The target is a bAvd-like domain-containing protein from Chloroflexota, and the sequence used here may cover just one domain of it.

Target sequence: MATQSPIFVKTEAFMVWLLNHTGKFPKDERFRLAKRIDDALFDFHKSLTQAAYETSAKAHLRQADLHLQLLRAYLRLALELKYSSPDQFRCAAEHLDEIGKLLGGWMKKALLG

The site is almost entirely helical, with leucines, an alanine and a tyrosine lying among charged and polar side chains. The starting design, an 86-residue minibinder, meets it with two helices.

Starting design: SDKADLLIKYIPKFADKAQKALLEDGLDSEEGIEAVFKAADEAIDKAFEALKSSDNLEDFQDALEDILEDFSDDIEDIIEEYKEEQ

None of these binders has been made or assayed, and all structures and outcomes are computed.

On the binder's first helix, Ile8 rests against target Leu33, Arg36 and Leu77, Ile11 against target Ala73 and Tyr74, and Gln19 hydrogen-bonds to target Gln63. On its second helix, Phe37 and Phe48 supply aromatic contacts, while Asp45 and Lys52 form salt bridges with target Arg76 and Glu80, respectively. Every substitution is in the binder, and each mutant is built from and compared with the running best, initially the starting design.

Applied to this binder, tryptophan in place of Phe48 is predicted to be detrimental to binding. The phenylalanine lies against target Arg76, Leu77 and Glu80, where its ring can cover both the leucine and the carbon stems of the charged residues. The mutant cannot be placed reliably on the target. Perhaps the larger indole does not fit this space.

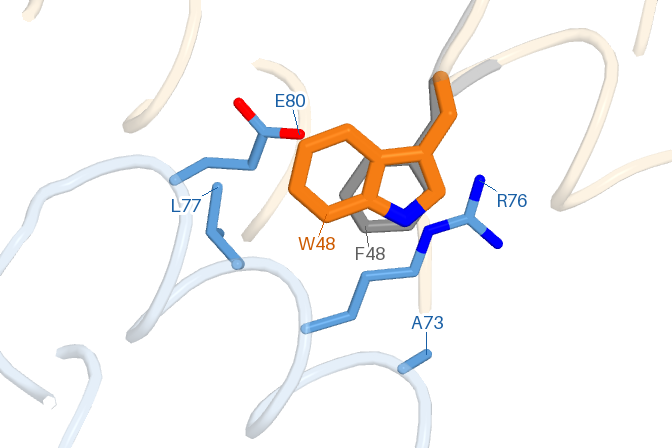
Tryptophan in place of Phe48, overlaid on the earlier design's pose, with the old side chain gray, the new one orange, and target Ala73, Arg76, Leu77 and Glu80 blue. In every panel, a dashed line is a polar contact in that particular model; the description keeps to bonds found in a majority of the models.

For the mutant with histidine in place of Asp45, predicted affinity declines. Asp45, about a helical turn from Phe48, pairs with target Arg76. The mutant's position on the target is uncertain, but a mostly uncharged histidine would be a poor substitute in that salt bridge.

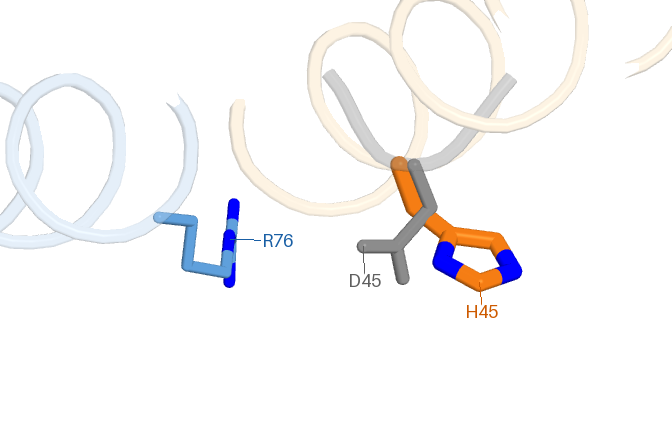
Histidine in place of Asp45, shown with target Arg76.

The computed change in binding for tryptophan in place of Asp45 is a decrease. Again no dependable bound arrangement emerges. An indole can stack against arginine, but that possibility apparently does not make up for removing the negative charge opposite target Arg76.

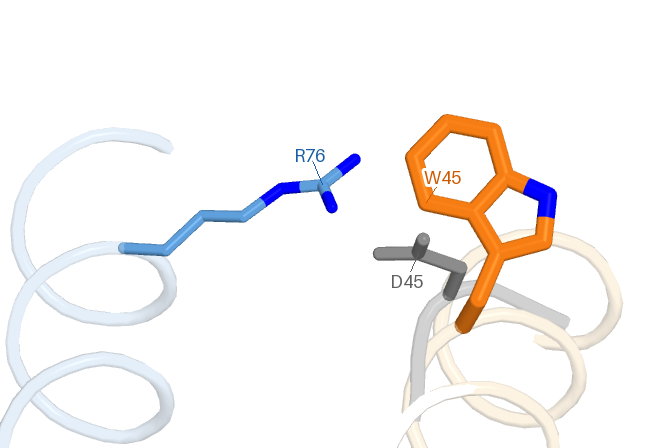
Tryptophan in place of Asp45, shown with target Arg76.

With leucine in place of Lys52, modelled binding goes down. Lys52 sits a turn beyond Phe48 and reaches the carboxylate of target Glu80. Leucine is shorter and uncharged, so loss of the salt bridge is a plausible cause, although the mutant's complex is too uncertain to inspect.

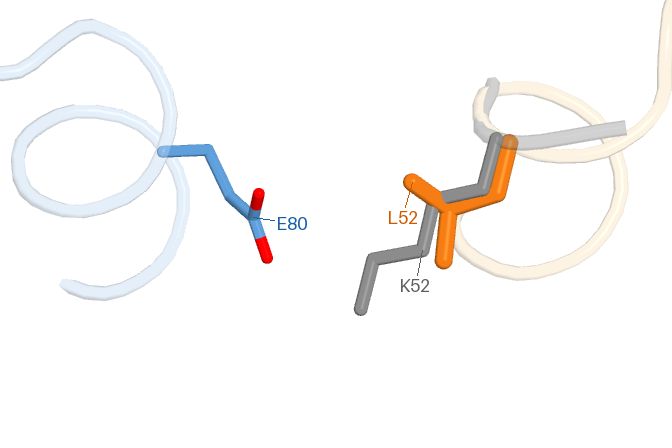
Leucine in place of Lys52, shown with target Glu80.

Proline in place of Asp45 is predicted to harm binding. This mutant also lacks a trustworthy placement. Proline has no backbone amide hydrogen and may disturb the second helix, but the simplest reading is the one shared with histidine and tryptophan: none offers target Arg76 an opposite charge.

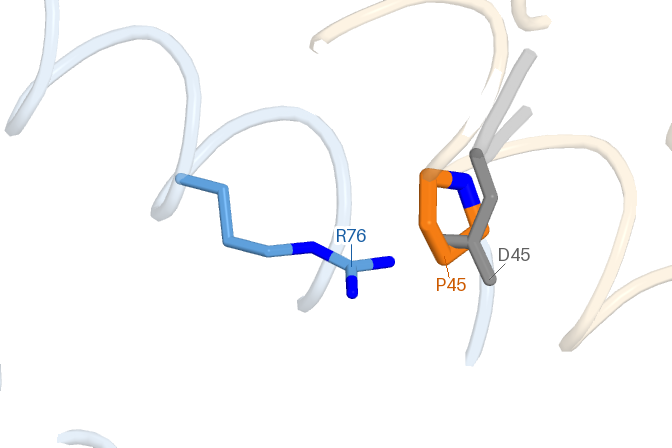
Proline in place of Asp45, shown with target Arg76.

For isoleucine in place of Phe37, the expected affinity falls. The phenylalanine, on the second helix, covers target Asp65 and Leu66 and shares a backbone hydrogen bond with target Gln69. No reliable contacts can be read for the mutant. Isoleucine is also hydrophobic, so its branching close to the backbone may be the difficulty.

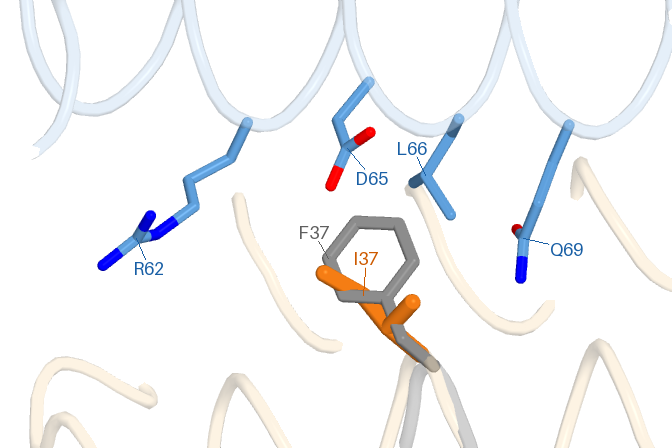
Isoleucine in place of Phe37, with target Arg62, Asp65, Leu66 and Gln69.

The predicted change in binding for glutamate in place of Phe37 is essentially none. The ring's contacts disappear, and the new carboxylate sits near the like charge of target Asp65. The contacts do not explain why this is tolerated when isoleucine is not, but an aromatic ring seems dispensable here. The starting design remains the running best.

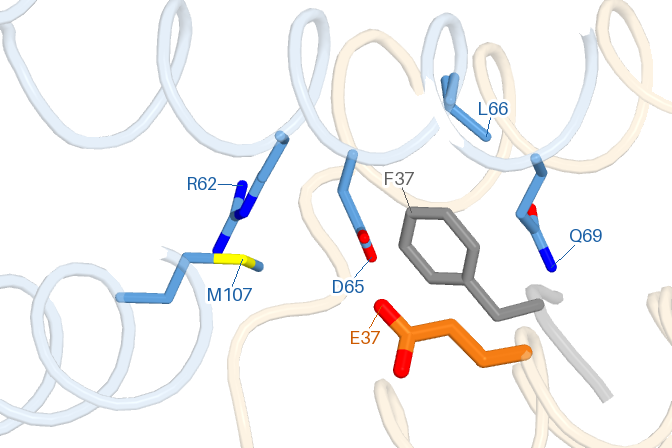
Glutamate in place of Phe37, with target Arg62, Asp65, Leu66, Gln69 and Met107.

If valine goes in place of Ile33, predicted binding goes up. Both side chains, early in the second helix, lean on target Arg62. Valine keeps the branched shape and that contact with one carbon fewer, and the contacts give no clear reason for the gain. Val33 is carried forward in the new running best.

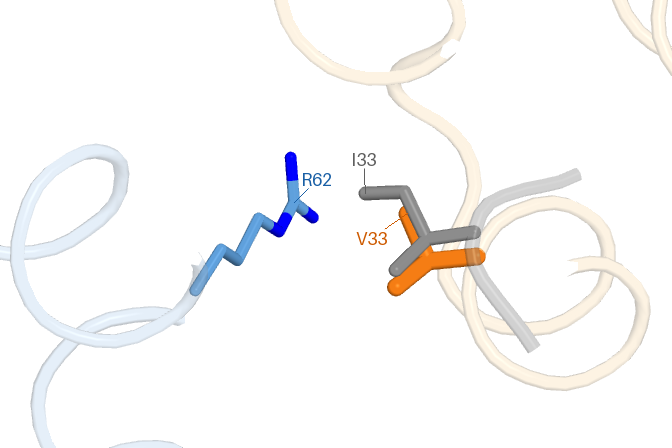
Valine in place of Ile33, beside target Arg62.

Applied to this new running best, alanine in place of Ile11 is predicted to weaken binding. From the first helix, Ile11 reaches target Leu70, Ala73 and Tyr74, a largely nonpolar patch. The mutant finds no convincing position on the target. A lone methyl group probably leaves too much of that patch uncovered.

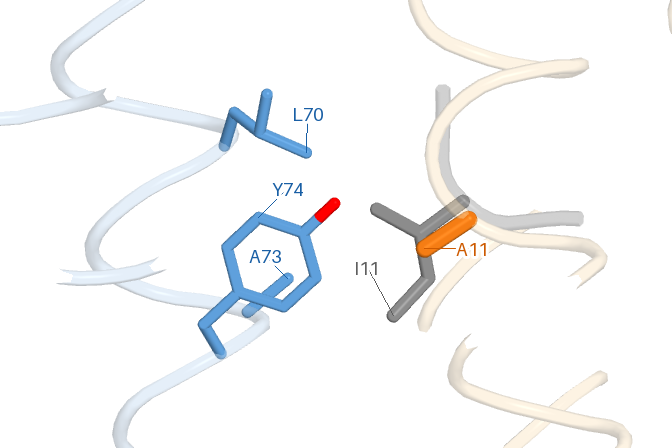
Alanine in place of Ile11, with target Leu70, Ala73 and Tyr74.

For the mutant with leucine in place of Ala40, computed affinity improves greatly. Ala40, on the second helix, only grazes target Gln69, and leucine extends that light contact to target Leu66. Elsewhere, binder Phe37 loses its backbone hydrogen bond with target Gln69, and binder Phe48 loses contact with target Glu80. These shifts do not account for so large a gain. Leucine may fill space at the interface or steady the binder's helices. Leu40 joins Val33 in the running best.

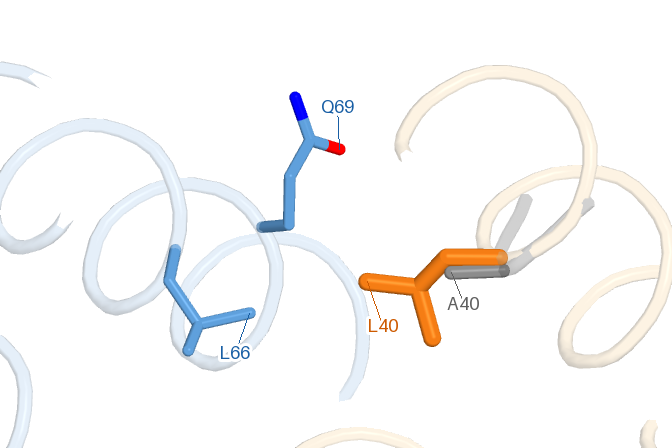
Leucine in place of Ala40, with target Leu66 and Gln69.

The modelled effect of methionine in place of Lys52 is a decrease in binding. The salt bridge with target Glu80 gives way to a faint touch. Methionine has much of lysine's length and flexibility, so this result, together with the leucine mutant, suggests that the missing positive charge is what matters.

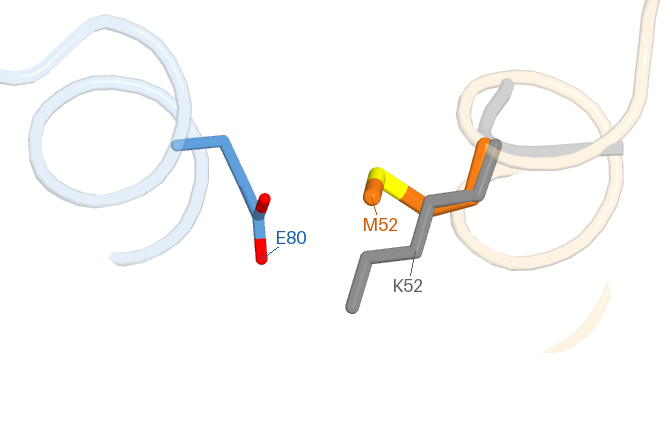
Methionine in place of Lys52, beside target Glu80.

With tyrosine in place of Phe48, predicted binding drops sharply. In the running best, the phenylalanine nestles against target Ala73, Arg76 and Leu77. Tyrosine contacts target Arg76, Leu77 and Glu80 and adds hydrogen bonds to the target backbone at Ala73 and Leu77. These look attractive, but helical backbone groups generally have partners already, and the hydroxyl may cost more to bury than it recovers. As with tryptophan, a larger and more polar ring seems ill suited to this spot.

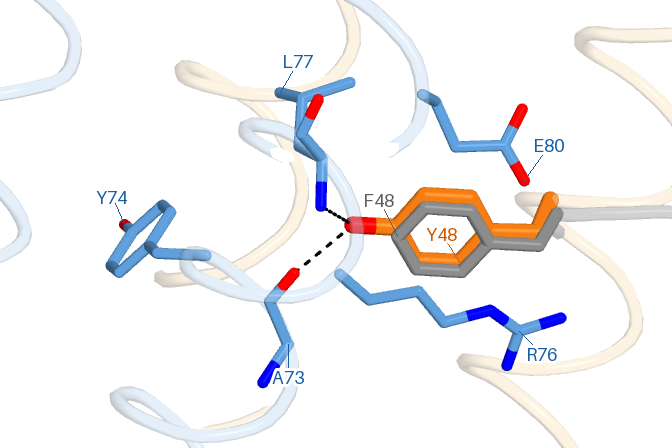
Tyrosine in place of Phe48, with target Ala73, Tyr74, Arg76, Leu77 and Glu80.

Phenylalanine in place of Leu22 is predicted to benefit binding. Leu22, late in the first helix, hardly reaches target Arg62, whereas the ring settles against both Arg62 and Leu66 of the target. Binder Phe48 also regains contact with target Glu80. A flat aromatic face can suit arginine and leucine alike, which may contribute to the gain. Phe22 enters the running best.

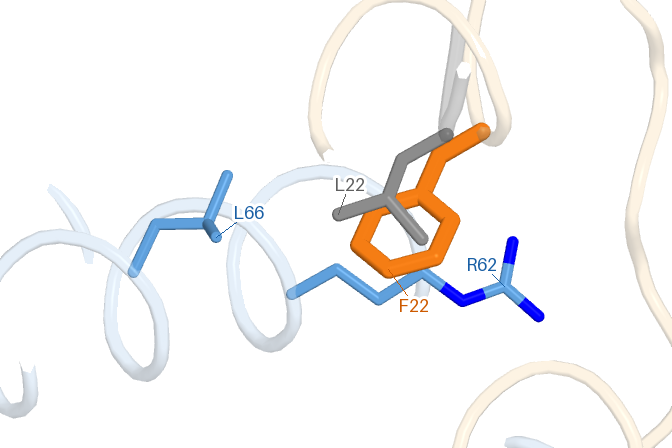
Phenylalanine in place of Leu22, with target Arg62 and Leu66.

For arginine in place of Asp28, modelled affinity declines steeply. Asp28, in the loop between the two helices, forms salt bridges with target Lys58 and Arg62. Arginine keeps a backbone hydrogen bond with target Arg62 but loses the bridges, and binder Ile8 loses contact with target Tyr74. The likely cause is the charge reversal, which replaces the partner of these positive side chains with another positive group.

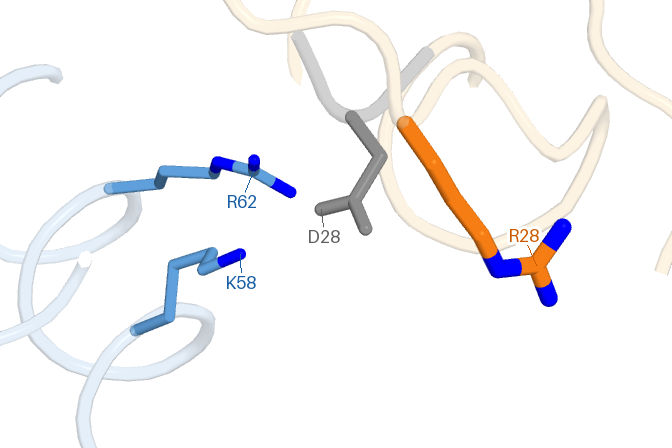
Arginine in place of Asp28, with target Lys58 and Arg62.

The expected change in binding for isoleucine in place of Leu27 is a decrease. Either residue at this loop position makes only marginal contact with target Arg62, and the mutant even gains a backbone hydrogen bond between binder Ile8 and target Arg36. The contacts leave the decline unexplained. Branching nearer the backbone might alter the loop that presents Asp28.

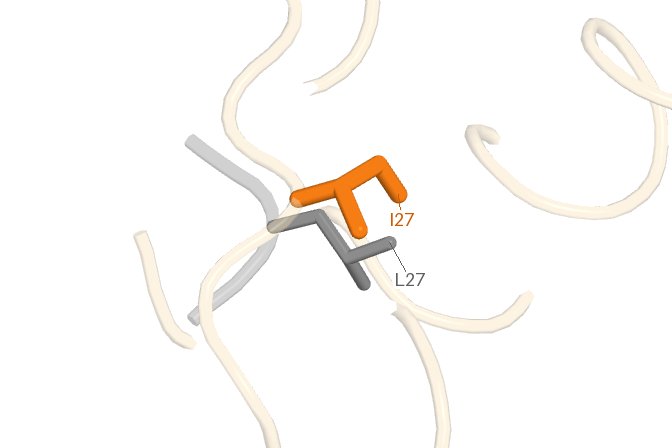
Isoleucine in place of Leu27, with no target residue near enough to be drawn.

If methionine goes in place of Phe22, computed binding stays about where it is. The ring's packing against target Arg62 and Leu66 dwindles to a brush with Leu66. That this costs so little suggests the earlier gain over leucine does not depend strictly on an aromatic contact. Longer reach, which methionine shares, may play a part. The running best keeps Phe22.

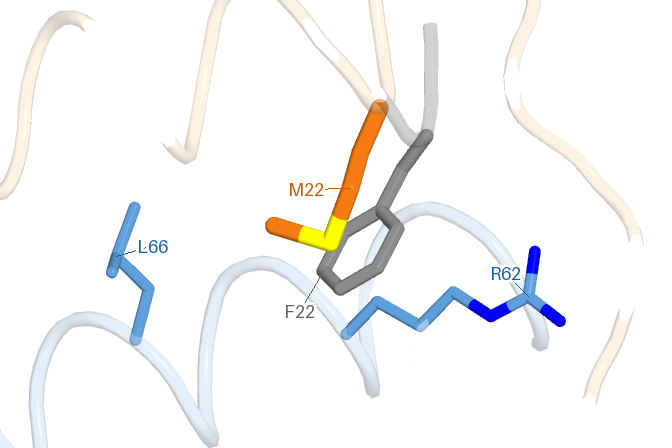
Methionine in place of Phe22, with target Arg62 and Leu66.

Applied to the running best, arginine in place of Lys52 is predicted to be neutral for binding. The salt bridge with target Glu80 is lost, and the arginine lies near the like charge of target Arg76, so the contacts alone would suggest a penalty. Since the uncharged leucine and methionine both fare worse than lysine, positive charge in this area may count for more than the particular bridge. Lys52 stays.

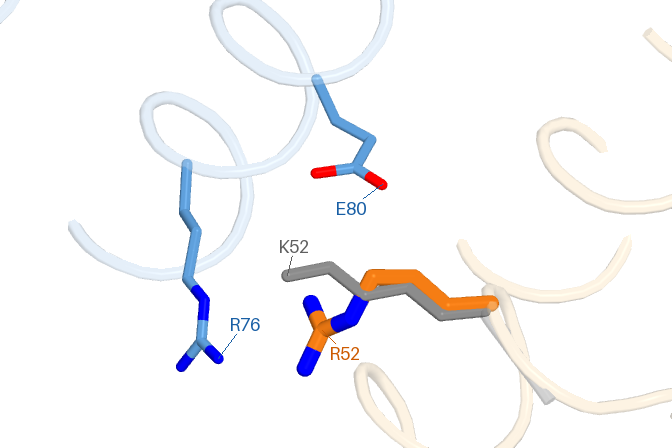
Arginine in place of Lys52, with target Arg76 and Glu80.

For the mutant with valine in place of Ala18, predicted affinity improves. In the running best, this first-helix alanine only skims target Leu66. Valine packs against it, and binder Ala15 now does too. In exchange, binder Ile8 loses its packing and backbone hydrogen bond with target Tyr74, and binder Ile11 loses contact with target Ala73. Fuller nonpolar cover of target Leu66 appears to outweigh those losses. Val18 is carried forward.

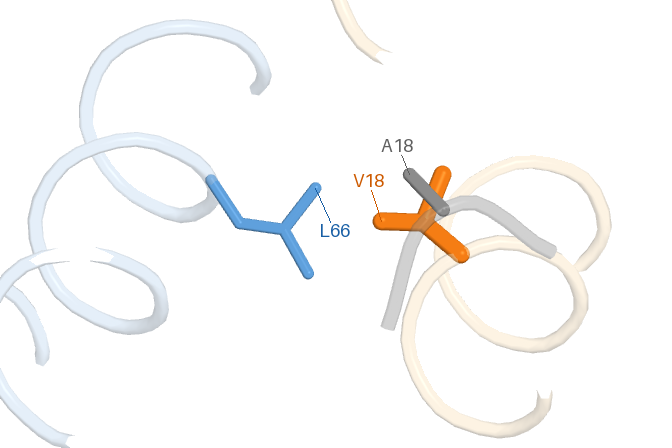
Valine in place of Ala18, beside target Leu66.

The computed change in binding for glycine in place of Ala15 is negligible. The alanine's methyl group, on the first helix, sits against target Leu66 and Leu70, which glycine scarcely reaches. Meanwhile binder Ile11 recovers contact with target Ala73, and binder Pro12 gains contact with target Arg36, possibly offsetting the loss. The running best retains Ala15.

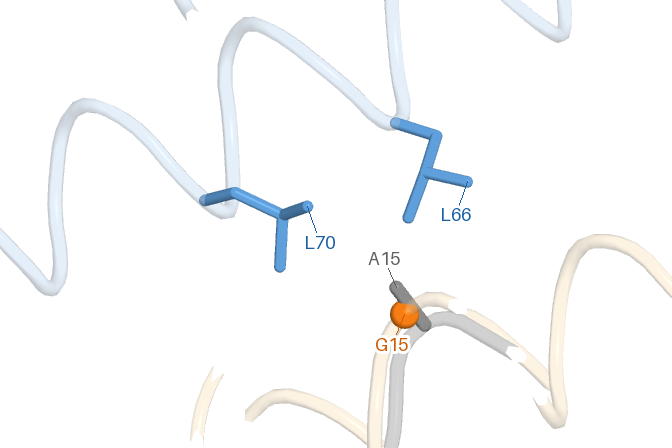
Glycine in place of Ala15, with target Leu66 and Leu70.

The best design overall carries valine in place of Ala18, phenylalanine in place of Leu22, valine in place of Ile33 and leucine in place of Ala40. It is predicted to bind far better than the starting design, and its interface is modelled with confidence.

Final design: SDKADLLIKYIPKFADKVQKAFLEDGLDSEEGVEAVFKALDEAIDKAFEALKSSDNLEDFQDALEDILEDFSDDIEDIIEEYKEEQ

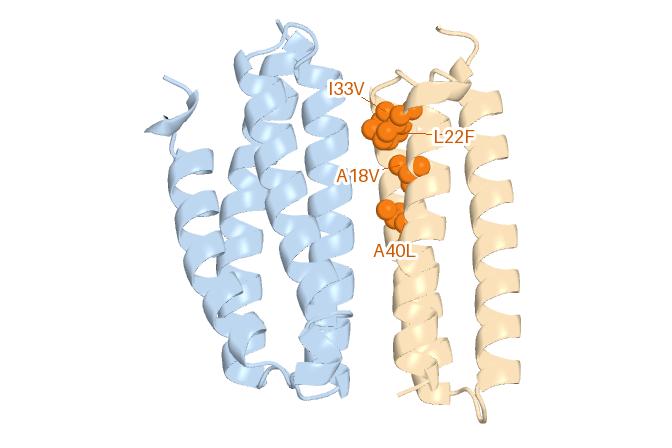
The whole final complex, with the target pale blue, the binder pale orange and the side chains that differ from the start as orange spheres.

Against this target, the predictions favor fuller nonpolar cover around target Leu66 and its neighbors Arg62 and Gln69. On the binder, that means leucine at position 40, the largest single gain, valine at 18, and phenylalanine at 22, where methionine does about as well. More bulk is not always preferred, since valine outperforms isoleucine at 33. Further along the site, the predictions favor keeping binder Ile11 against target Tyr74, and the plain ring of binder Phe48 against target Ala73, Arg76, Leu77 and Glu80.

They also favor complementary charges around these contacts: binder Asp28 facing target Lys58 and Arg62, binder Asp45 facing target Arg76, and a positive residue at binder position 52, where lysine pairs with target Glu80. Glycine at binder position 15 and glutamate at 37 are tolerated without benefit. The binder substitutions to avoid most are tyrosine at 48 and arginine at 28. Predicted binding also suffers from tryptophan at 48, alanine at 11, isoleucine at 27 or 37, and uncharged replacements at 45 or 52.